Nanobody mutations at the surface of SpoVG

The starting design is a 125-residue nanobody modeled against the putative septation protein SpoVG from Eubacteriales, where it sits across a helix and reaches the neighboring loops.

Starting design: EVQLVESGGGVVQPGGSLRLSCAASGFTYHNYVDYWYRQAAGIERELIAAITSGGTKNYVDSVKGRFTISRDNSENTMYLQMNSLRAEDTGLYYCARFELRPRRSGGRPSVRTSWGQGTLVTVSS

Target: MNITDIRIRRIYQDTRLKALVSITVDNDLAVHDIKVIEGPERLFVAMPSRREESGTFRDIVHPITPEARQLLEGMILQKYEEHLALLEEEAEQEHRQS

Predicted starting complex, target first:
């Protein structure tokens, strides 16, 4: 499995939901509605899910091996950090131009 | 804390090959992903390849089939084998390690990215 694109769609402030993310797998499959969430121990990645009749949630797309989960979570969280750093640089540049 | 040192950069002809090394030292949390990035003059640093601590690999399209990422765990060293080099591959190549660490009591979730100094690759005739 090769993650060929990662897009940070939205950044949220003052909530445990930190970002909305889309990825492309093997240039062939897009996965939307992936979330970066601030958990009690660390940031984590939540896959798209659907509420079942029982009231529980089931992921509709998810990694099925620990290796795939490590790669996907690591790459998405790294992209999230890069995106935040870019936004901070842009804000700094705007202030310096005044 | 982990320290990363790149080596193996140089000047090569188009179609040539280079092998970059990234030696890691110091303490590392066990859940991490290693990366190669490159930066050409005047543009943003771009991710080109990744390898997890468990050995799972990922490549961007522009290098897939030409570059191979690998790691020797006994030497704590990551490699990038670059074949069929093109002029557009010219740039500074950085290795990075992204550690996903549990938060220590009451703090924000802890993530840490460590960067090497970069090694220059020039592809020209």
């Amino acid at each position: 499995m090769n993650i060929t694109d990662i897009r940070i769609r939205r950044i949220y402030q003052d909530t445990r939901l930190k970002a909305l993310v889309s990825i492309t797998v093997d240039n062939d499959l897009a996965v939307h509605d992936i979330k970066v969430i601030e958990g009690p121990e660390r940031l984590f990645v939540a896959m798209p899910s659907r509420r079942e009749e029982s009231g529980t949630f089931r992921d509709i797309v998810h990694p099925i091996t620990p290796e795939a989960r490590q790669l996907l979570e690591g790459m998405i969280l790294q992209k999230y950090e890069e995106h935040l750093a870019l936004l901070e640089e842009e804000a700094e540049q705007e202030h310096r131009q005044s | 804390e982990v320290q990363l040192v790149e080596s193996g950069g140089g000047v090569v002809q188009p179609g040539g090959s280079l092998r970059l090394s990234c030696a890691a030292s110091g303490f590392t949390y066990h859940n991490y992903v290693d990366y190669w990035y490159r930066q050409a003059a005047g543009i943003e640093r771009e991710l080109i390849a990744a390898i997890t601590s468990g050995g799972t690999k990922n490549y961007v399209d522009s290098v897939k089939g030409r570059f191979t990422i690998s790691r020797d765990n006994s030497e704590n060293t990551m490699y990038l084998q670059m074949n069929s080099l093109r002029a557009e591959d010219t740039g500074l190549y950085y290795c990075a390690r992204f550690e996903l660490r549990p938060r220590r009591s009451g703090g924000r979730p802890s993530v840490r990215t460590s960067w090497g100094q970069g090694t220059l690759v020039t592809v020209s005739s």

Numbering is sequential along each chain and follows no antibody scheme. Target residues are always labelled as such, and all others are the binder's. Structures and binding effects alike are computed, and none has been tested experimentally.

Along the helix, N31 in CDR1 and T52 and S53 in CDR2 hydrogen-bond to target Q70, while Y35, Y37 and F98 meet the stretch from target G74 to E82. N58 and Y59 lie against the target's N-terminus, and CDR3 reaches target E38 to L43. This design is the first incumbent, meaning the best so far, on which each new design is built and against which it is judged.

1. Relative to the incumbent, is N58D+L100K a tighter or a looser binder? Prediction: Much looser. No reliable pose emerges. In the incumbent, N58 hydrogen-bonds to the backbone of target I3 beside target L71 and M75, and L100 in CDR3 rests on target E73 and L77. Both mutations bring charge near hydrophobic side chains, which is probably costly.

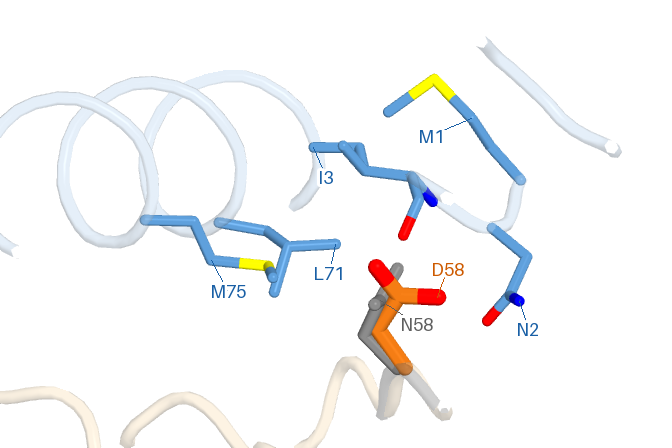
N58D overlaid on the earlier pose near target N2, I3, L71 and M75, with the old side chain gray, the new one orange and target residues blue. These views use one predicted model apiece and draw its polar contacts as dashes; only those that persist from model to model count as bonds in the text.

2. True or false: would F98K+P109A outperform the incumbent? Prediction: False, it would fall far short. The model cannot place it with confidence. Lysine puts a charge where F98 covered target G74, L77, Q78 and E81, and alanine replaces a CDR3 proline lying against target R42 and L43. Lost nonpolar packing at either site could be responsible.

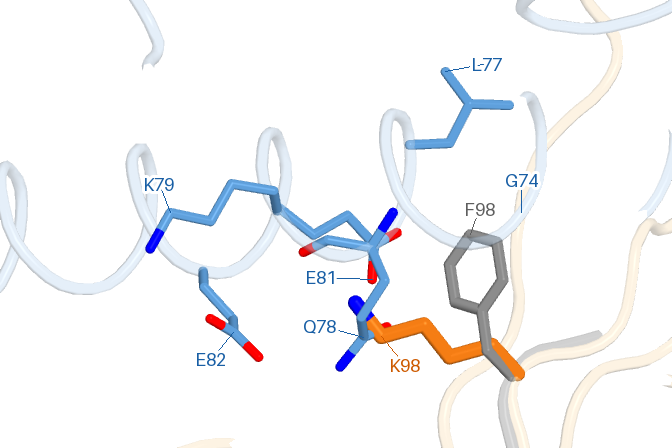
F98K overlaid on the earlier pose near target G74, L77, Q78 and E81.

3. Can you tell whether Y35H+N58Y+P102V+R108K improves affinity? Prediction: No, affinity drops sharply. No dependable pose is found. P102 and R108 in CDR3 had little or no target contact, so suspicion falls on the other two mutations. Histidine may not reach the backbone of target G74 as Y35 did, and tyrosine may crowd the site of N58.

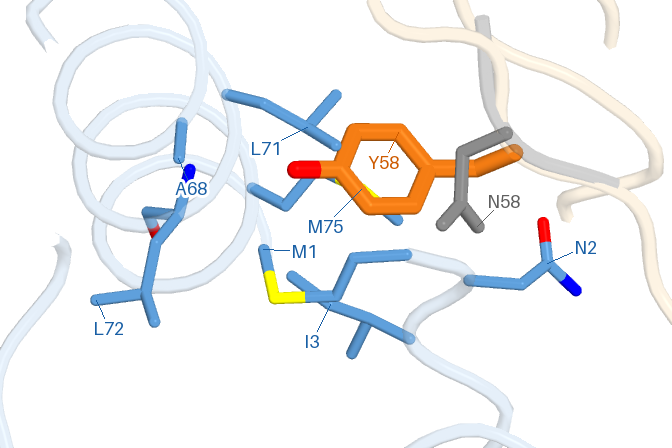
N58Y overlaid on the earlier pose near target N2, I3, L71 and M75.

4. Does A50M+F98T+R103A+V111T make a better binder? Prediction: No, a much worse one. Its placement is uncertain. The mutations remove the F98 ring and the R103 salt bridge to target E38, add polarity where V111 met target E81, and enlarge a CDR2 residue close to target M75. Their effects cannot be separated.

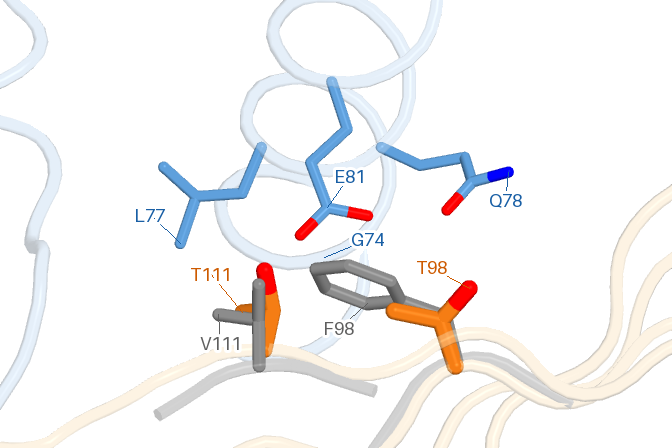
F98T+V111T overlaid on the earlier pose near target G74, L77, Q78 and E81.

5. What does T52L+S53D do to affinity? Prediction: Lowers it greatly. The model settles on no clear pose. Both original hydroxyl residues hydrogen-bonded to target Q70. A leucine side chain cannot do so, and aspartate adds a charge near target E67, so small, neutral polar residues may suit this spot better.

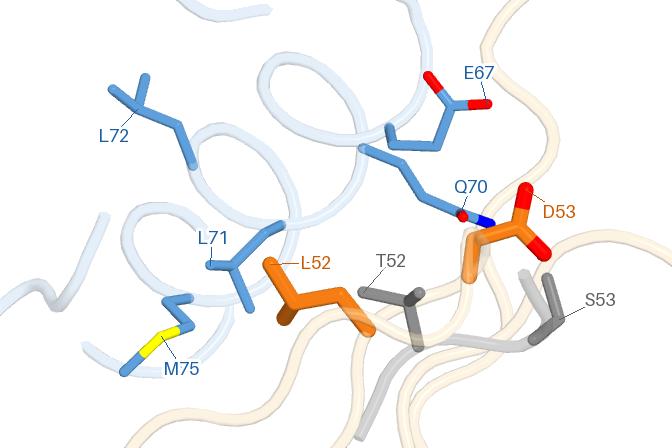
T52L+S53D overlaid on the earlier pose near target E67, Q70 and L71.

6. Is H30L+F98Y a tighter or a looser binder than the incumbent? Prediction: Much looser. There is no trustworthy pose to inspect. H30 in CDR1 had no lasting target contact, which makes F98Y the likelier cause. Its added hydroxyl may be hard to accommodate against the helix around target G74 and L77.

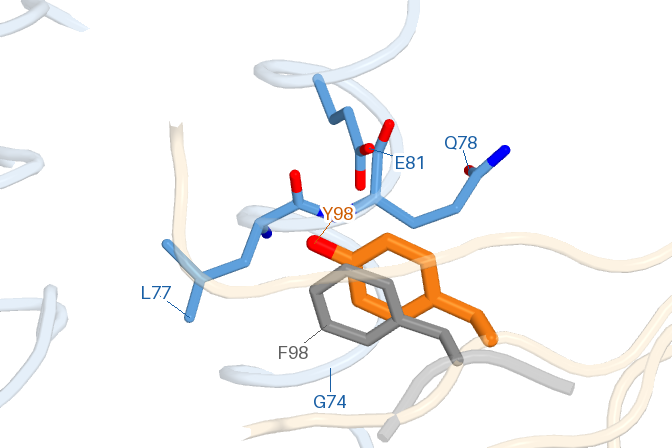
F98Y beside target G74, L77, Q78 and E81.

7. True or false: would Y35I+T113H outperform the incumbent? Prediction: False, it would do far worse. No convincing complex forms in the model. Isoleucine cannot reproduce the hydrogen bond from Y35 to the backbone of target G74, and the bulkier histidine may disrupt the one from T113 in CDR3 to target E81.

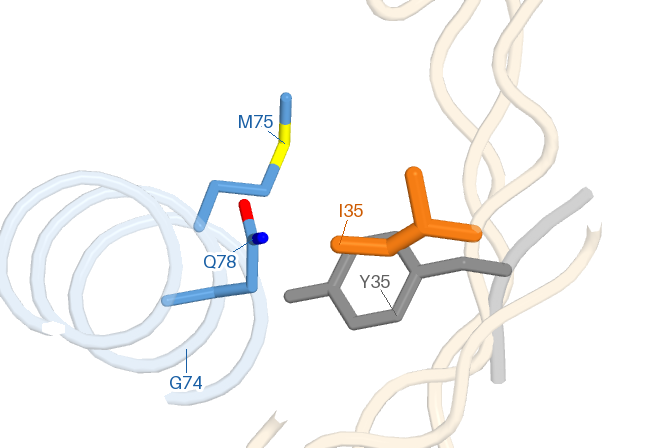
Y35I beside target G74, M75 and Q78.

8. Can you tell whether V33L+G54S improves affinity? Prediction: No, affinity is about steady. Both original residues only grazed the helix. Now L33 in CDR1 lies against target G74 and M75, S54 in CDR2 hydrogen-bonds to target Q70, and P109 picks up target E41. The contacts do not explain why this brings no gain. The starting design remains the incumbent.

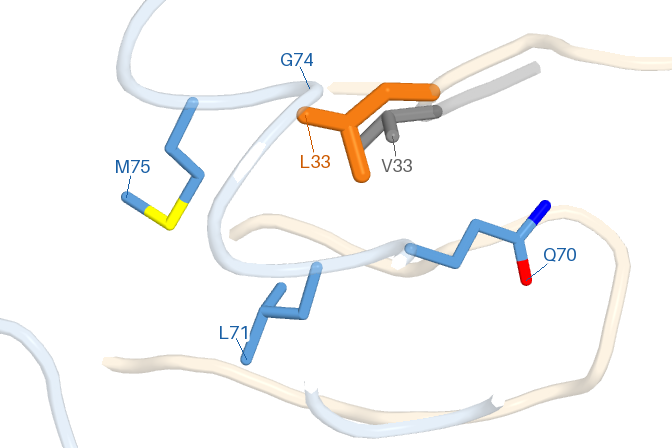
V33L beside target Q70, L71, G74 and M75.

9. Does G54D+N58M make a better binder? Prediction: No, a far worse one. The pose is unresolved. Methionine lacks the amide with which N58 bonded to the backbone of target I3, and aspartate at 54 may be repelled by target E67. Either could account for the loss.

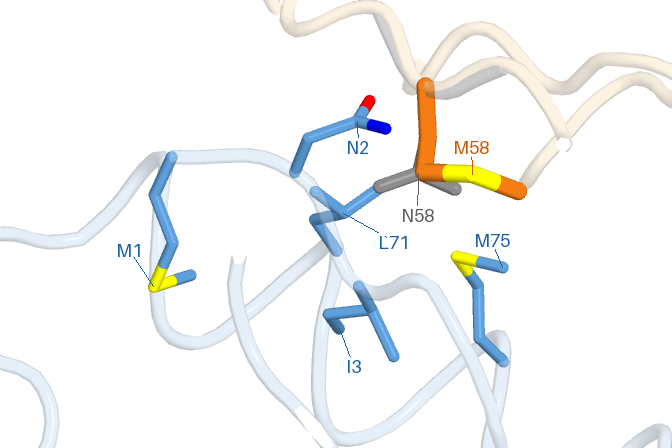
N58M overlaid on the earlier pose near target N2, I3, L71 and M75.

10. What does T56L+S110T do to affinity? Prediction: Raises it. T56 in CDR2 touched only target L71, whereas leucine spreads over target E67, A68 and L71. Position 110 in CDR3 has no stable contact before or after, so the wider nonpolar coverage at 56 is the likelier cause. Target Q70 loses its hydrogen bond to T52 but gains one to the Y32 backbone. Both mutations are carried forward in the new incumbent.

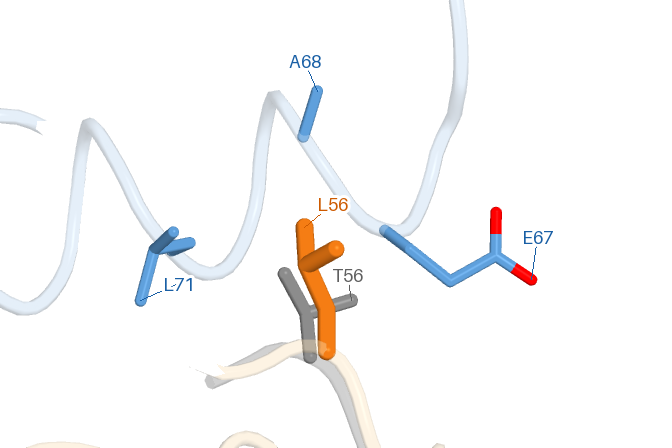
T56L beside target E67, A68 and L71.

11. Relative to the incumbent, is G54L+F98L a tighter or a looser binder? Prediction: Much tighter. Where glycine hardly met the target, L54 covers target P66, E67 and Q70 and bonds to that glutamine through its backbone. L98 keeps the ring's contacts with target G74, L77 and Q78 but gives up target E81. T52 regains target Q70 and R104 bonds to the backbone of target P40, while R103 loses its salt bridge. The new packing at 54 plausibly helps, though neither mutation is tested alone. This design becomes the incumbent.

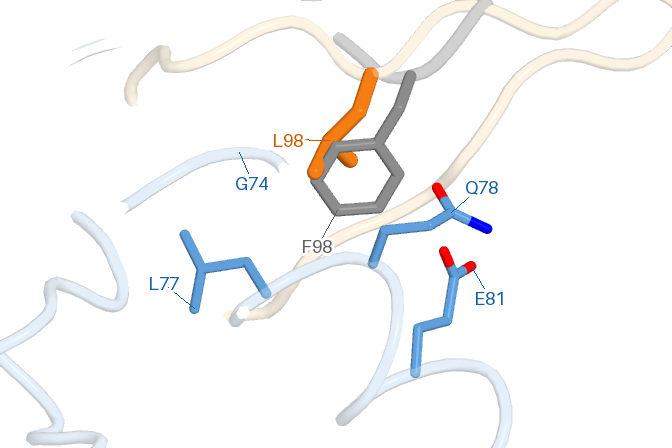
F98L beside target G74, L77, Q78 and E81.

12. True or false: would Y59F+R104Q outperform the incumbent? Prediction: False, it would underperform badly. F59 in CDR2 keeps the backbone hydrogen bond to target N2, but Q104 in CDR3 loses the bond to target P40 and finds no replacement. L100 and V111 also lose contacts. Arginine's reach may help hold CDR3 in place, although the missing tyrosine hydroxyl could matter too.

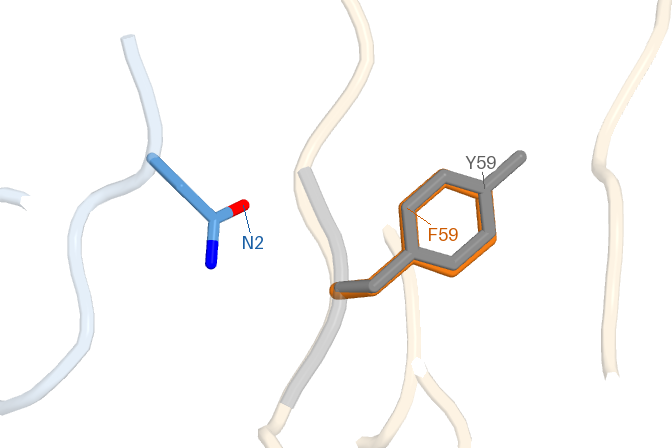
Y59F beside target N2.

13. Can you tell whether L56F+R101D improves affinity? Prediction: No, affinity drops steeply. F56 keeps leucine's partners and adds target M1, while position 101 in CDR3 loses only a glancing contact with target R42. Elsewhere, contacts are both gained and lost, leaving no clear explanation. The ring may fit less well, or the charge reversal may disturb CDR3.

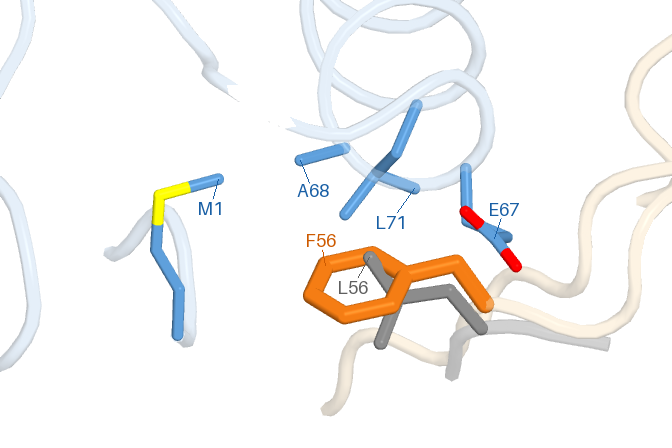
L56F beside target M1, E67, A68 and L71.

14. Does N31D+K57T+R101G+R103Y make a better binder? Prediction: Yes, it does. D31 still hydrogen-bonds to target Q70, Y103 keeps the backbone-to-backbone bond with target E41, and positions 57 and 101 stay peripheral. Elsewhere, Y35 and L47 gain packing on target M75 as N58 loses it, and the L100 backbone bonds to target R42. Contacts at the mutated sites do not explain the gain, which might reflect reduced positive charge or a resettled CDR3. All four mutations pass into the new incumbent.

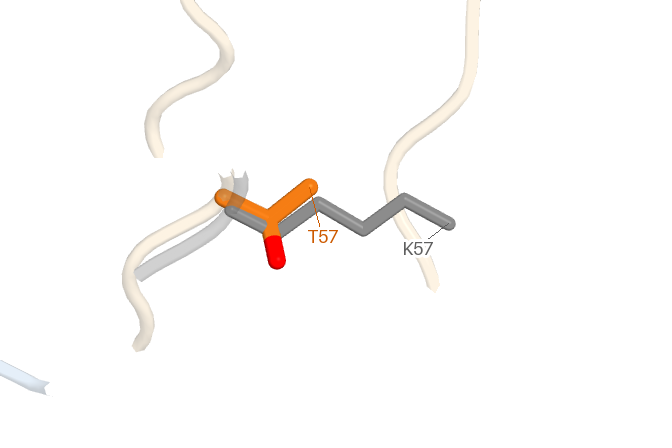
K57T, with no target residue near enough to be drawn.

15. What does S53T+L56G+L100I+P102N do to affinity? Prediction: Lowers it. Glycine gives up nearly all the packing of L56, and N102 loses proline's contact with target E41. I100 shifts from target Q70 and E73 to target R42 and L77 and drops its backbone hydrogen bond. T53 still bonds to target Q70, so the losses at 56 and in CDR3 seem the likelier causes.

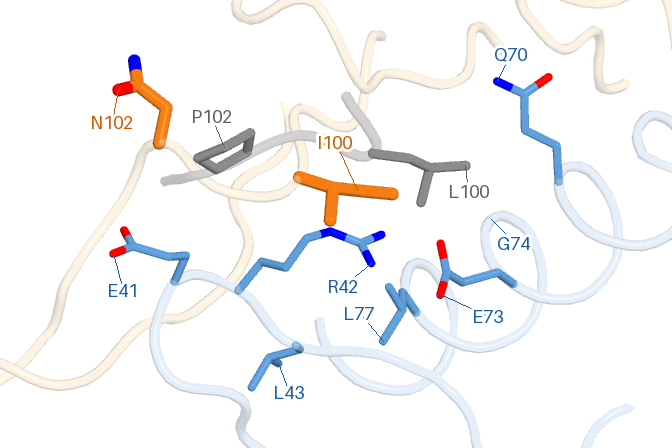
L100I+P102N beside target E41, R42, Q70, E73 and L77.

16. Is R104G+R108K a tighter or a looser binder than the incumbent? Prediction: Much looser. The model yields no reliable placement. In the incumbent, R104 bonds to the backbone of target P40, and R108 forms a salt bridge with target E38 despite the like charge of target K18 nearby. Glycine removes the first side chain, and lysine keeps the charge of the second but changes its geometry. Either may loosen CDR3's hold.

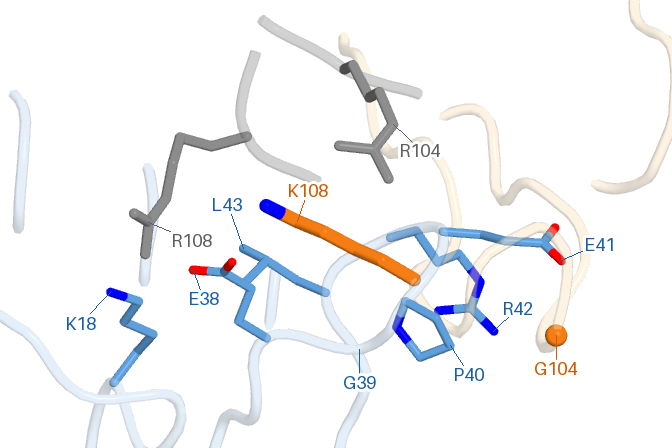
R104G+R108K overlaid on the earlier pose near target K18, E38 and P40.

17. True or false: would Y35M+S53M outperform the incumbent? Prediction: False, it would trail far behind. M35 still lies against target M75 and Q78 but loses the hydrogen bond to target G74. M53 no longer bonds to target Q70, and T52 and L54 lose their bonds to it as well. Nonpolar bulk appears to be a poor substitute for these hydroxyls.

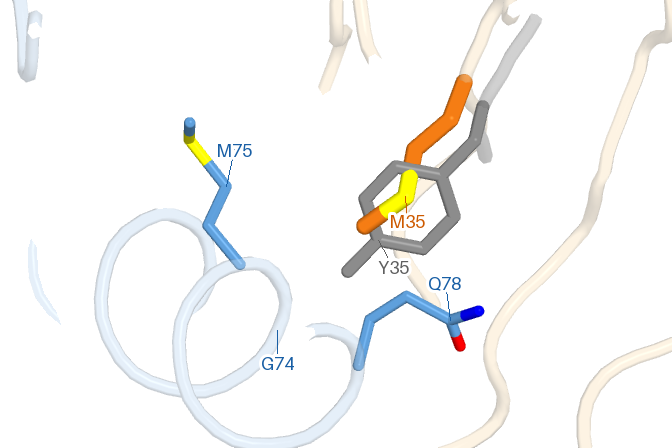
Y35M beside target G74, M75 and Q78.

18. Can you tell whether V33T+L54G improves affinity? Prediction: No, affinity drops sharply. Position 33 remains at the fringe of the interface, while glycine at 54 surrenders the packing on target P66, E67 and Q70. Hydrogen bonds to target Q70 from positions 31, 52 and 54 also disappear. This suggests that L54 both covers the helix and steadies the polar contacts beside it.

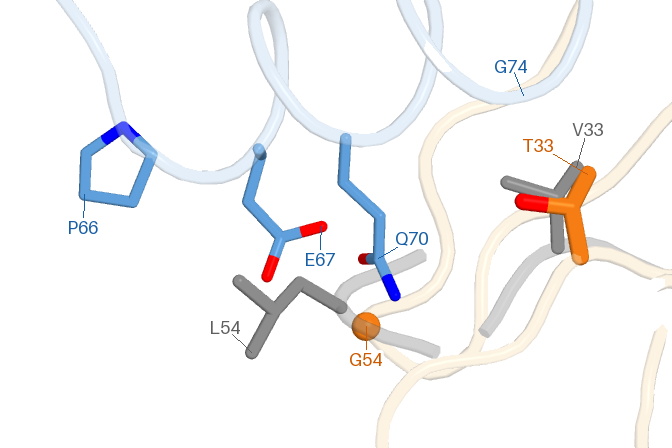
V33T+L54G beside target P66, E67, Q70 and G74.

The best design overall is design 14, which has a confidently modeled interface and is predicted to bind far better than the start. It carries N31D+G54L+T56L+K57T+F98L+R101G+R103Y+S110T.

Final design: EVQLVESGGGVVQPGGSLRLSCAASGFTYHDYVDYWYRQAAGIERELIAAITSLGLTNYVDSVKGRFTISRDNSENTMYLQMNSLRAEDTGLYYCARLELGPYRSGGRPTVRTSWGQGTLVTVSS

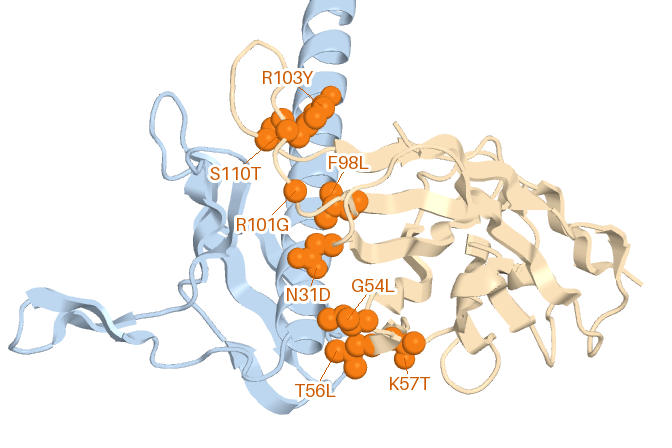
The whole final complex, with the target pale blue, the binder pale orange and side chains that differ from the start as orange spheres.

What does this target want from a binder? Every design changes several residues, so preferences at single positions are inferences. Along the helix, the predictions favor medium-sized nonpolar side chains: leucine at 54 and 56 over target P66 to L71, and leucine at 98 against target L77, where phenylalanine also serves. They favor keeping the hydrogen-bonding residues around that packing, with D31 or N31, T52 and S53 at target Q70, Y35 at the backbone of target G74, and N58 at the backbone of target I3. Y37 also bonds to target Q78 and E82, but is never varied.

At target E38 to L43, the predictions favor a CDR3 that makes backbone hydrogen bonds from positions 100, 103 and 110, with arginines at 104 and 108 reaching target P40 and E38. They argue against replacing Y35, S53, N58 or R104, putting a polar or charged group at 98, or cutting 54 or 56 down to glycine. Extra contacts alone are no guarantee: the favored designs add nonpolar cover on the helix while keeping most of the surrounding hydrogen bonds.